The target is a DUF2917 domain-containing protein from Duganella: MKPQLISVQQGQAEYRLSENHPLRIAHAAGRRIECLDGTAWITAYNEKTDFVLRRGQSFEVPNDGLMLIEAVGASMVRVRLPAARPSRFRRAVGFLLRN

The starting binder is an antibody Fv: VH: QVQLVQSGAEVKKPGASVKVSCKGSGYDFEDYYMHWVRQAPGQRLEWIGEILPEDGDTKYNQKFKGRVTLTVDISASTAYMELSSLRSEDTAVYYCARMPFGGRSPLGIWGQGTLVTVSS VL: DVVMTQSPLSLPVTPGEPASISCRSSQSLVDSNGKTLLNWYLQKPGQSPQLLIYGASNRHSGVPDRFSGSGSGTDFTLKISRVEAEDVGVYYCMQGLHTPYTFGQGTKVEIK

This is the structural model for those sequences.
């Protein structure tokens, strides 16, 4: 089953995912991916390793290249944008969103 | 349901090239890294490289010193591995696989293997 | 290249008895996020490899409970609590953190 958009709010979207049909995201450096349910497997452009998120874990997108998010079984994820900030502090805001 | 079907066995002479195909079905072919791995008789598995079909992004094992080229034909859902300047030690079974760290989770779909024999 | 070393290389077993296979890597397999990139495969006679364990300890879908993986860093273990006849073949560990990805020598499990 292709990724299903479940909800859209300003600055975020939530998707239901299944195996073999990854969600494609590009141009997303600095956005946060949060696993809401199940387990999500993330492959990001030019990263040495994949990332695995379990429920409640989150991940900051490391670059603007293609990123693929796939469920292990089934999963639900939230894609959030960082809050708008002056450019010289943009990276620090991404840090605060993580905890 | 997910299948990787490889081309048939090949017999080659030293110095020739071989091109092995791997057709994927049952998944979004363009969104999964395709890996190539070989196994010489009685030897361990050896990773050759990977390609993401969507953008052609590749990584190669340096051991093959530019003798290997990975390509895809997205419209045919088919990946190709070409190995040139063949040597007798290149005699092996060549596998395509959707392996860990290549756009799939959980990882572990392998083709049936293609025997390439290099002999004079 | 990361060297993967398995022990033993040959493991004759009696059906119903436990088996244990060791894998050691020359470098840590823990990534910057704390994930361990160590997999176990079984290659049954005449077949392609099949995934058993990923991330050191996670059973792949459909893999029986008698298979378990453990370890971290550089030392890893695959255990089979009760070996069955269908478990014969060659077991490989693989690291997926450092390119080129590398496999262990294999451990041949056979019924004695």
């Amino acid at each position: 089953m292709k990724p299903q958009l479940i909800s859209v709010q300003q600055g975020q979207a939530e998707y239901r995912l299944s195996e073999n049909h990854p969600l494609r995201i590009a141009h997303a450096a600095g956005r946060r991916i949060e696993c809401l349910d199940g387990t999500a497997w993330i492959t990001a452009y030019n990263e040495k390793t994949d990332f695995v998120l379990r429920r409640g874990q989150s991940f900051e997108v490391p670059n603007d290249g293609l990123m693929l998010i796939e469920a292990v079984g089934a999963s639900m994820v939230r894609v959030r944008l960082p809050a708008a900030r002056p450019s010289r502090f943009r990276r620090a805001v991404g840090f605060l969103l993580r905890n | 349901q997910v299948q990787l079907v490889q081309s048939g066995a090949e017999v080659k002479k030293p110095g020739a090239s071989v091109k092995v195909s791997c057709k994927g079905s049952g998944y979004d072919f363009e969104d999964y890294y395709m890996h190539w791995v070989r196994q010489a008789p009685g030897q361990r598995l050896e990773w050759i490289g990977e390609i993401l079909p969507e953008d052609g992004d590749t990584k190669y094992n340096q051991k093959f010193k530019g003798r290997v080229t990975l390509t895809v034909d997205i419209s045919a859902s088919t990946a190709y591995m070409e190995l040139s300047s063949l040597r007798s030690e290149d005699t092996a079974v060549y596998y395509c696989a959707r392996m860990p760290f290549g756009g799939r989770s959980p990882l572990g779909i392998w083709g049936q293997g293609t025997l390439v024999t290099v002999s004079s | 290249d990361v060297v993967m070393t398995q022990s033993p290389l040959s493991l004759p077993v009696t059906p119903g008895e436990p088996a244990s296979i060791s894998c050691r890597s020359s470098q840590s397999l823990v990534d910057s996020n704390g994930k361990t990139l160590l997999n176990w495969y079984l290659q049954k006679p005449g077949q392609s490899p099949q995934l058993l364990i990923y991330g050191a300890s996670n059973r792949h879908s459909g893999v029986p409970d008698r298979f378990s993986g453990s370890g971290s860093g550089t030392d890893f273990t695959l255990k089979i609590s009760r070996v069955e006849a269908e478990d014969v073949g060659v077991y490989y560990c693989m690291q997926g953190l450092h390119t080129p990805y590398t496999f262990g020598q294999g451990t041949k499990v056979e019924i004695k």

The site spans target strands bearing Arg24, Trp41, Leu68 and Glu70, plus nearby loops. Heavy-chain CDR-H1 meets the target's Asn20 to Pro22 stretch, while light-chain CDR-L1 meets its Thr49 and Phe51. Numbering is sequential along each chain, and residues without a chain label are the target's. All structures and outcomes here are computed, and none has been confirmed by experiment.

The first candidate combines heavy-chain Pro100 to Arg, in CDR-H3, with light-chain Gly96 to Thr, in CDR-L3. The proline only grazes Asp50, and the glycine has no lasting contact. For this variant, binding probably improves, and both substitutions are kept. The arginine lies against Trp41 and forms a salt bridge with Glu70, while a shifted pose brings heavy-chain Phe101 onto Thr43, Leu66 and Leu68. A long cation plausibly suits this aromatic and acidic patch, though its effect is not isolated.

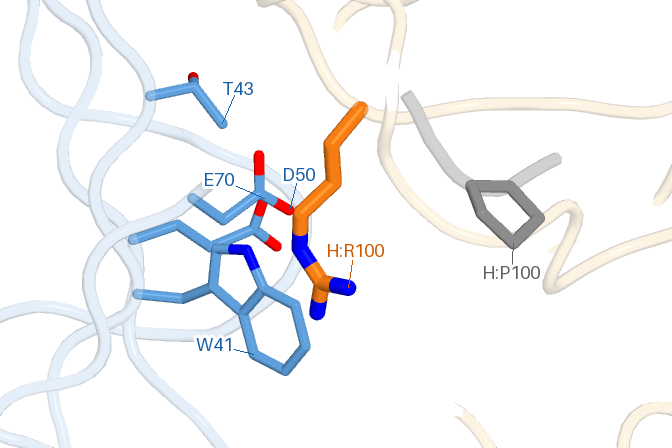
Heavy-chain Pro100 to Arg, with the old side chain gray, the new one orange, and target Trp41, Asp50 and Glu70 blue. Here and below, any dashes link polar atoms that lie close in one sampled model; the text counts only contacts that most of the models share.

Next, the binder is altered by heavy-chain Asp31 to Asn and light-chain Tyr54 to Phe. The CDR-H1 aspartate pairs with Arg24, and the framework tyrosine rests on Trp41. The predicted grip loosens. Phenylalanine still meets Trp41, but asparagine offers Arg24 only a hydrogen bond, so the lost charge may be the cost.

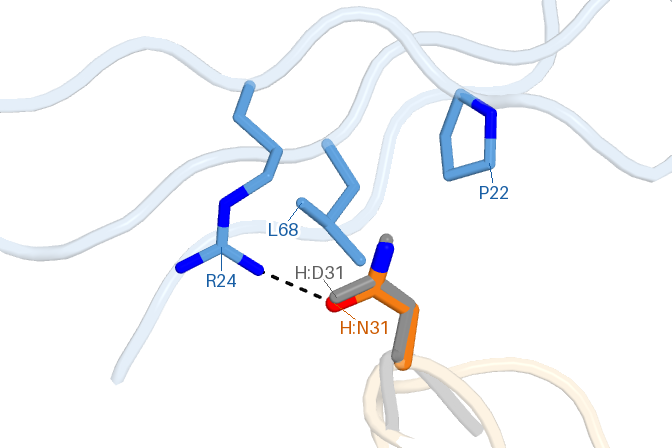
Heavy-chain Asp31 to Asn, beside Pro22, Arg24 and Leu68.

Heavy-chain Arg100 to Leu and heavy-chain Phe101 to Asn replace the partner of Trp41 and Glu70 and the ring on Leu66 and Leu68. Predicted affinity falls far below the running best. No reliable pose emerges, though losing both a salt bridge and hydrophobic cover could explain the drop.

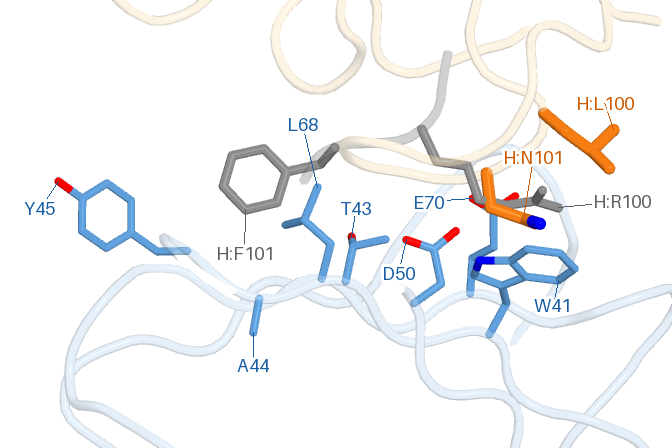
Heavy-chain Arg100 to Leu and Phe101 to Asn, overlaid on the earlier pose near Trp41, Leu68 and Glu70.

Another candidate pairs heavy-chain Asp28 to Tyr with heavy-chain Phe101 to Tyr. The aspartate engages Lys2 and the Asn20 loop, and the phenylalanine covers Leu66 and Leu68. The pair is likely neutral for binding and is not kept. The Lys2 salt bridge goes, but heavy-chain Glu30 and Asp31 pair with the target's Arg98, and heavy-chain Tyr101 also reaches Ala44 and Tyr45. Gains and losses may cancel.

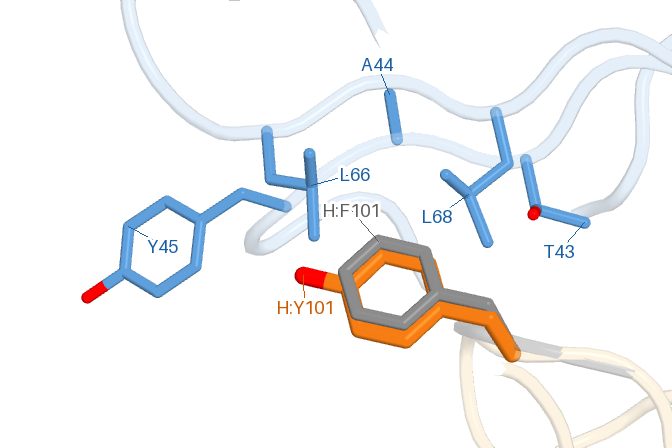
Heavy-chain Phe101 to Tyr, with Thr43, Tyr45, Leu66 and Leu68.

Heavy-chain Phe101 to Ile removes that same ring, while light-chain Lys35 to Asp reverses a charge beside Thr49. Together they produce roughly equivalent predicted binding, so the running best stands. Isoleucine touches Thr43, Tyr45 and Leu68, aspartate still meets Thr49, and heavy-chain Arg104 no longer sits near Lys48. Reduced repulsion might offset the missing ring.

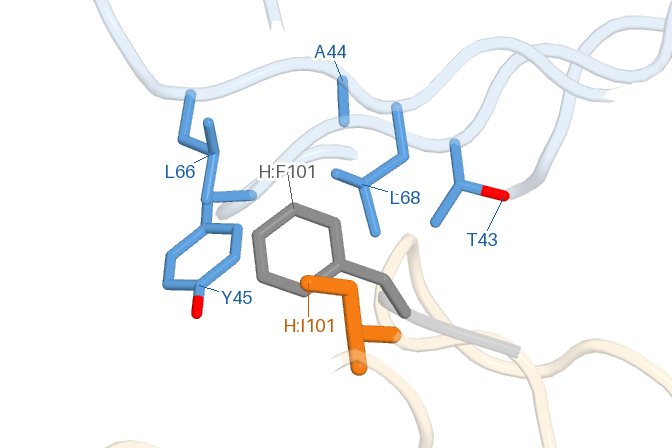
Heavy-chain Phe101 to Ile, with Thr43, Tyr45 and Leu68.

Now take heavy-chain Met99 to Ala with light-chain Asp31 to His. The CDR-H3 methionine makes no stable target contact, and the CDR-L1 aspartate just brushes Lys48 and Thr49. Binding probably improves greatly, and both substitutions carry forward. Histidine settles against Lys48 and Thr49, and heavy-chain Arg100 presses onto Glu70, although heavy-chain Phe101 loses its backbone hydrogen bond to Thr43. The imidazole may fill space better, or alanine may let CDR-H3 relax.

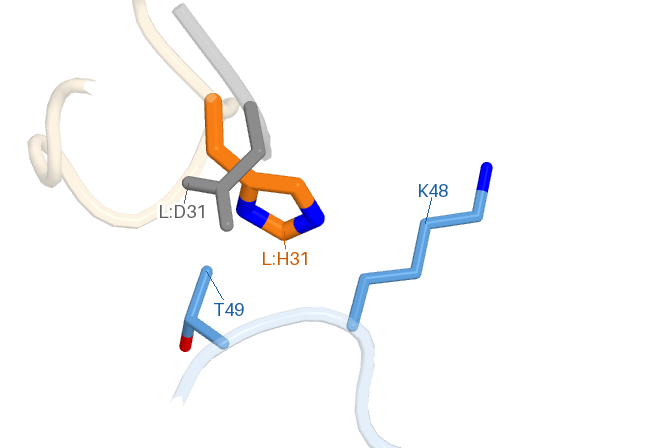
Light-chain Asp31 to His, beside Lys48 and Thr49.

The binder is then altered by heavy-chain Asp31 to Tyr and light-chain Lys35 to Met, replacing the partner of Arg24 and a lysine lying across Thr49 and Phe51. Its modelled grip loosens. Tyrosine touches Arg24, Leu66 and Leu68 without a salt bridge, and methionine loses Phe51. Aromatic bulk seems a poor trade for charge pairing here.

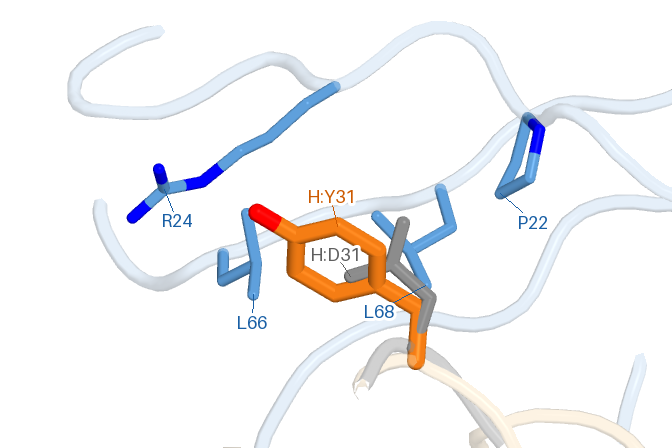
Heavy-chain Asp31 to Tyr, with Arg24, Leu66 and Leu68.

Heavy-chain Arg100 to Tyr comes with heavy-chain Phe101 to Ile. The arginine holds Trp41 and Glu70, and the phenylalanine now covers Thr43, Ala44, Tyr45, Leu66 and Leu68. Computed affinity decreases sharply relative to the running best. The pose shifts, with isoleucine moving toward Trp41 and Glu70. Tyrosine keeps Trp41 but cannot form the salt bridge, a likely part of the loss.

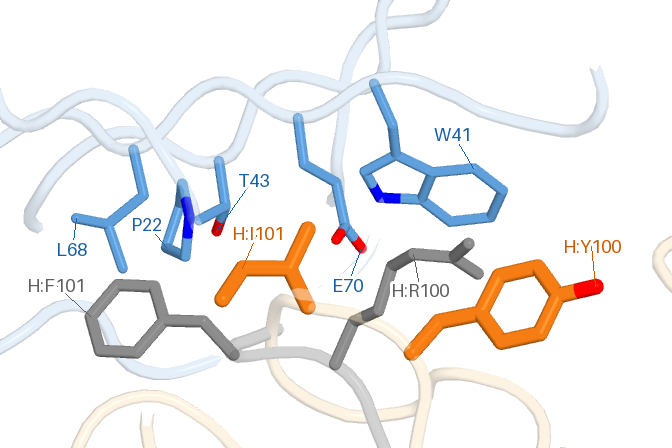
Heavy-chain Arg100 to Tyr and Phe101 to Ile, overlaid in the new pose near Trp41, Leu68 and Glu70.

Heavy-chain Ser105 to Gly removes a side chain hydrogen-bonded to Asp50, and light-chain Leu37 to Phe enlarges one touching Thr49. The pair is likely very detrimental to binding. Glycine reaches Asp50 through its backbone and phenylalanine stays on Thr49, but the binder repositions and heavy-chain Arg100 leaves Trp41. Either a floppier loop or the added bulk could be responsible.

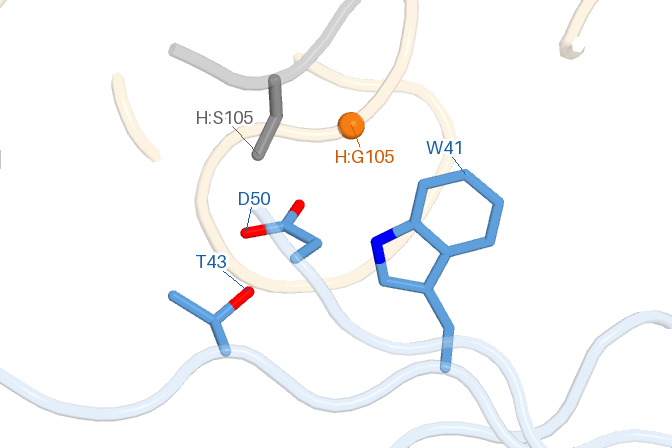
Heavy-chain Ser105 to Gly, with Trp41, Thr43 and Asp50.

Heavy-chain Asp31 to Phe and heavy-chain Phe101 to Ile change the Arg24 partner and the ring spanning Thr43, Tyr45 and the leucines. Compared with the running best, they produce looser predicted binding. The new phenylalanine touches Arg24 without pairing its charge, and isoleucine gives up Ala44, Tyr45 and Leu66 for contacts around Trp41. Both changes may contribute.

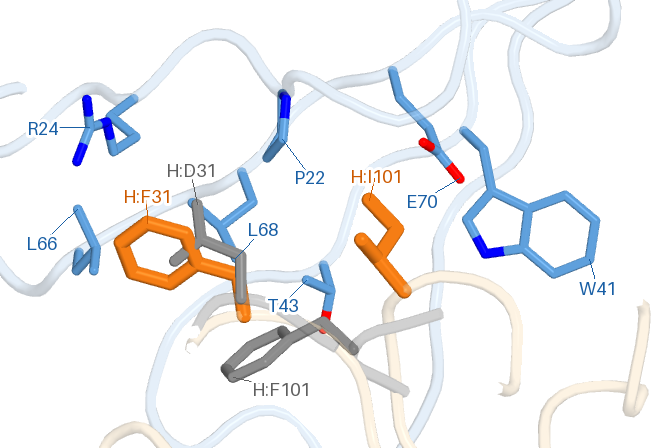
Heavy-chain Asp31 to Phe and Phe101 to Ile, overlaid in the new pose near Arg24, Trp41 and Leu68.

Heavy-chain Phe101 to Tyr returns alongside heavy-chain Arg104 to Ser. The ring sits on the Tyr45 patch, and the arginine lies against the like-charged Lys48. For this variant, binding probably improves greatly, making it the running best. Tyrosine keeps the ring's contacts, while serine hydrogen-bonds to the Lys48 backbone through both its own backbone and its hydroxyl. The backbones of heavy-chain Gly103 and light-chain Thr96 also bond to Glu47 and Lys48, respectively. Relieving repulsion plausibly lets the loops close together, though neither substitution is tested alone.

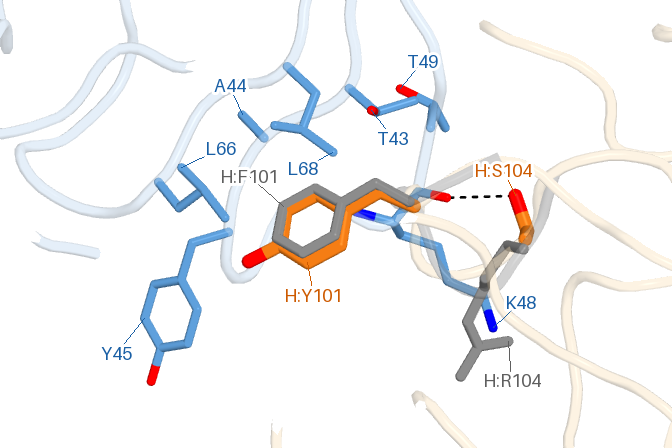
Heavy-chain Phe101 to Tyr and Arg104 to Ser, with Tyr45, Lys48 and Leu68.

The binder is next altered by heavy-chain Tyr27 to Leu and heavy-chain Arg98 to His. The tyrosine leans on Asn20, and the arginine hydrogen-bonds to it. The expected grip loosens. Leucine only skims Asn20 and His21, and histidine makes no lasting contact, suggesting that both lack the reach.

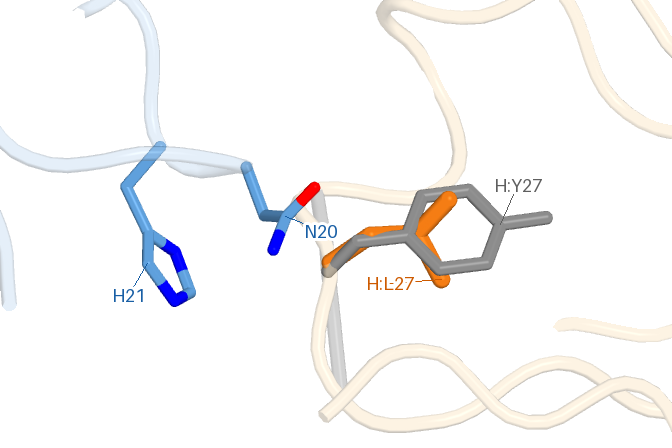
Heavy-chain Tyr27 to Leu, beside Asn20 and His21.

Light-chain Asn33 to Thr and light-chain Tyr54 to Ile replace a hydrogen-bond partner of Thr49 and the ring against Trp41. Predicted affinity drops far below the running best. Threonine hardly reaches Thr49, and isoleucine loses Trp41. These shorter, branched side chains probably cannot span the gaps.

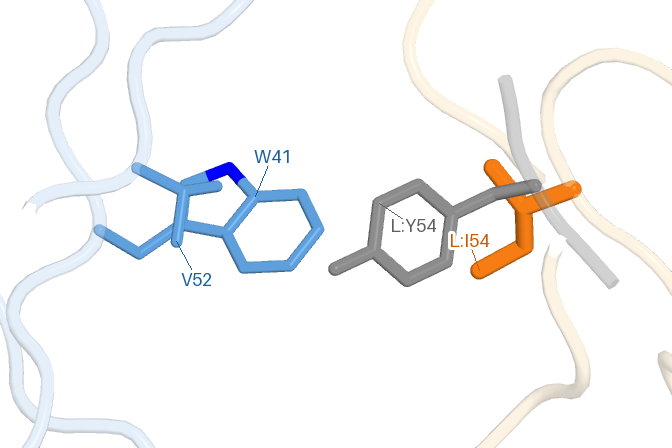
Light-chain Tyr54 to Ile, with Trp41 and Val52.

Heavy-chain Arg98 to Gln with light-chain Tyr54 to Met changes residues contacting Asn20 and Trp41. This candidate is likely very detrimental to binding. Its placement is too uncertain for contacts to explain why.

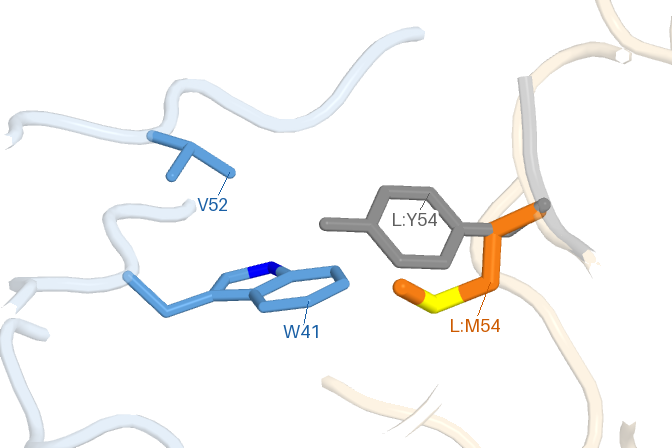
Light-chain Tyr54 to Met, with Trp41 and Val52.

Heavy-chain Tyr32 to His and heavy-chain Arg100 to Ile both replace partners of Glu70. The tyrosine hydrogen-bonds to it while resting on Asn20 and Pro22, and the arginine supplies the salt bridge. The pair produces much looser predicted binding. There is no trustworthy pose, but leaving the carboxylate poorly paired is a plausible cause.

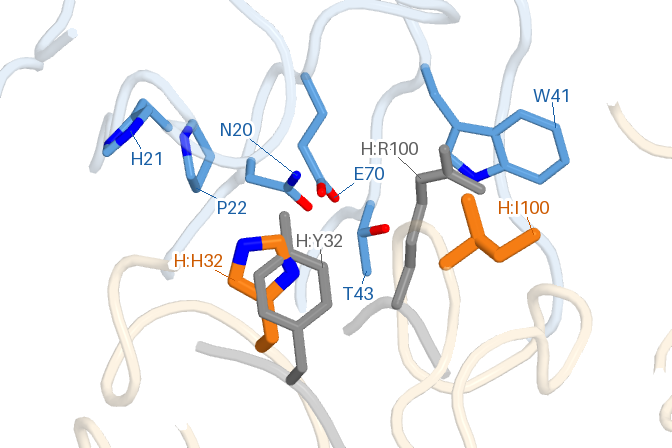
Heavy-chain Tyr32 to His and Arg100 to Ile, with Pro22, Trp41 and Glu70.

Consider heavy-chain Tyr27 to Arg with light-chain Tyr101 to Met. The first ring touches Asn20, while the second, in CDR-L3, only grazes Lys48. Binding probably deteriorates severely. No dependable contacts are available, though either ring might help support its loop.

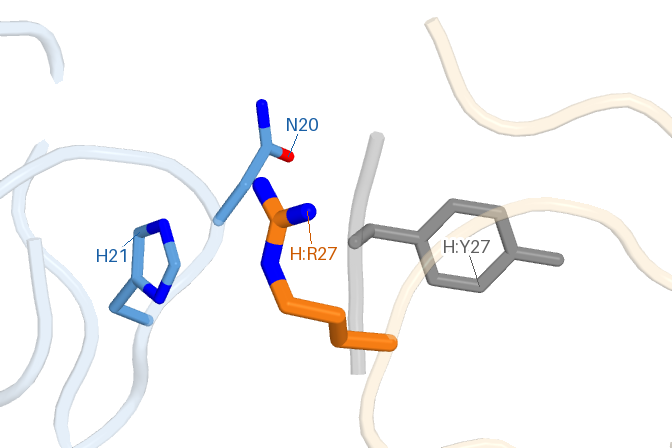
Heavy-chain Tyr27 to Arg, beside Asn20 and His21.

The binder is altered by heavy-chain Tyr32 to Thr and heavy-chain Ser105 to His, at positions that hydrogen-bond to Glu70 and Asp50. Its predicted grip loosens greatly, and the pose is unresolved. Threonine may be too short, or histidine too bulky.

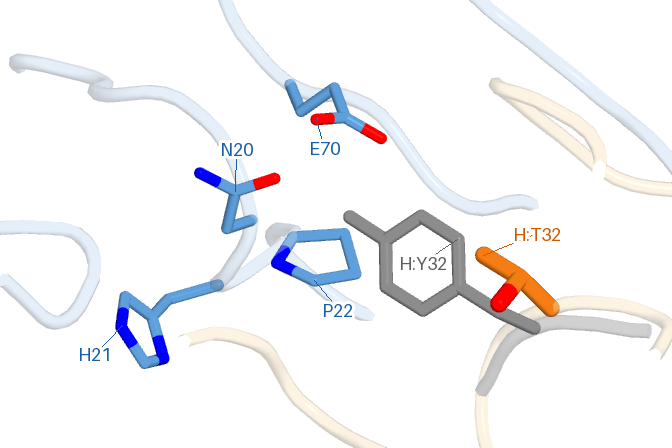
Heavy-chain Tyr32 to Thr, overlaid on the earlier pose near Asn20, Pro22 and Glu70.

Heavy-chain Ser104 to Trp and light-chain Asn33 to Gln change residues bonded to the Lys48 backbone and to Thr49. Computed affinity decreases steeply relative to the running best. Glutamine bonds to Glu47 and Thr49, but tryptophan merely rests on Lys48, and heavy-chain Gly103 loses Glu47. The indole probably holds the backbones apart, as arginine may have done.

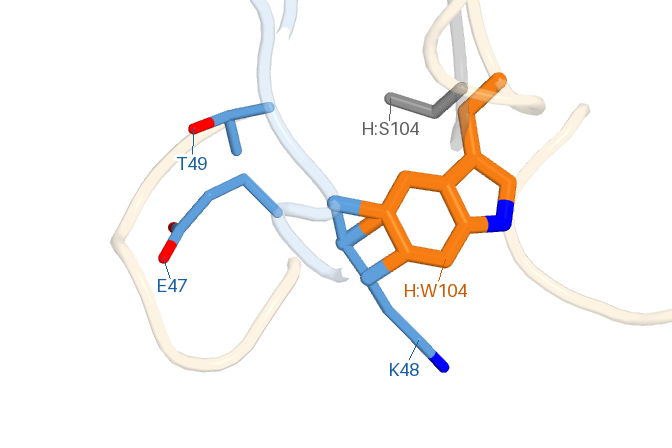
Heavy-chain Ser104 to Trp, with Glu47, Lys48 and Thr49.

The best design overall carries heavy-chain Met99 to Ala, Pro100 to Arg, Phe101 to Tyr and Arg104 to Ser, plus light-chain Asp31 to His and Gly96 to Thr. It is predicted to bind far better than the start: VH: QVQLVQSGAEVKKPGASVKVSCKGSGYDFEDYYMHWVRQAPGQRLEWIGEILPEDGDTKYNQKFKGRVTLTVDISASTAYMELSSLRSEDTAVYYCARARYGGSSPLGIWGQGTLVTVSS VL: DVVMTQSPLSLPVTPGEPASISCRSSQSLVHSNGKTLLNWYLQKPGQSPQLLIYGASNRHSGVPDRFSGSGSGTDFTLKISRVEAEDVGVYYCMQTLHTPYTFGQGTKVEIK

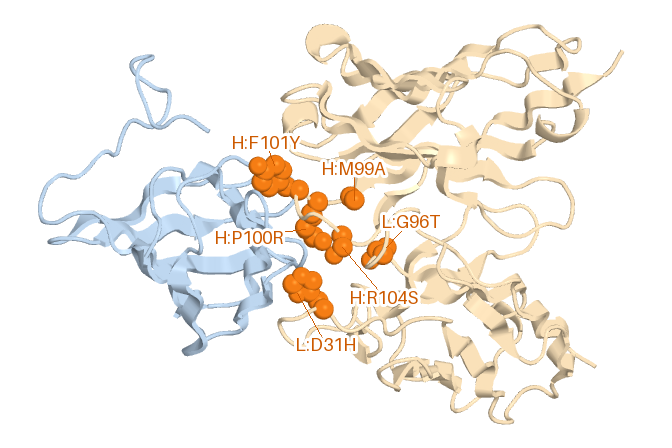
The final complex, with the target pale blue, the binder pale orange and side chains that differ from the start as orange spheres.

For this target, the predictions favor complementary charges on the strands: heavy-chain Arg100 against Glu70 and Trp41, and heavy-chain Asp31 against Arg24. They favor aromatic rings at heavy-chain 101 over Tyr45 and the leucines, at heavy-chain 32 beside Glu70, and at light-chain 54 on Trp41, with heavy-chain Tyr27 and Arg98 reaching Asn20. Along the Glu47 to Asp50 loop, they favor small polar serines at heavy-chain 104 and 105, supported by light-chain His31 and Asn33. With the caution that every substitution was tested in a pair, they argue against removing the Glu70 or Arg24 salt bridge, shortening the aromatic contacts, or placing bulk or positive charge at heavy-chain 104, next to Lys48.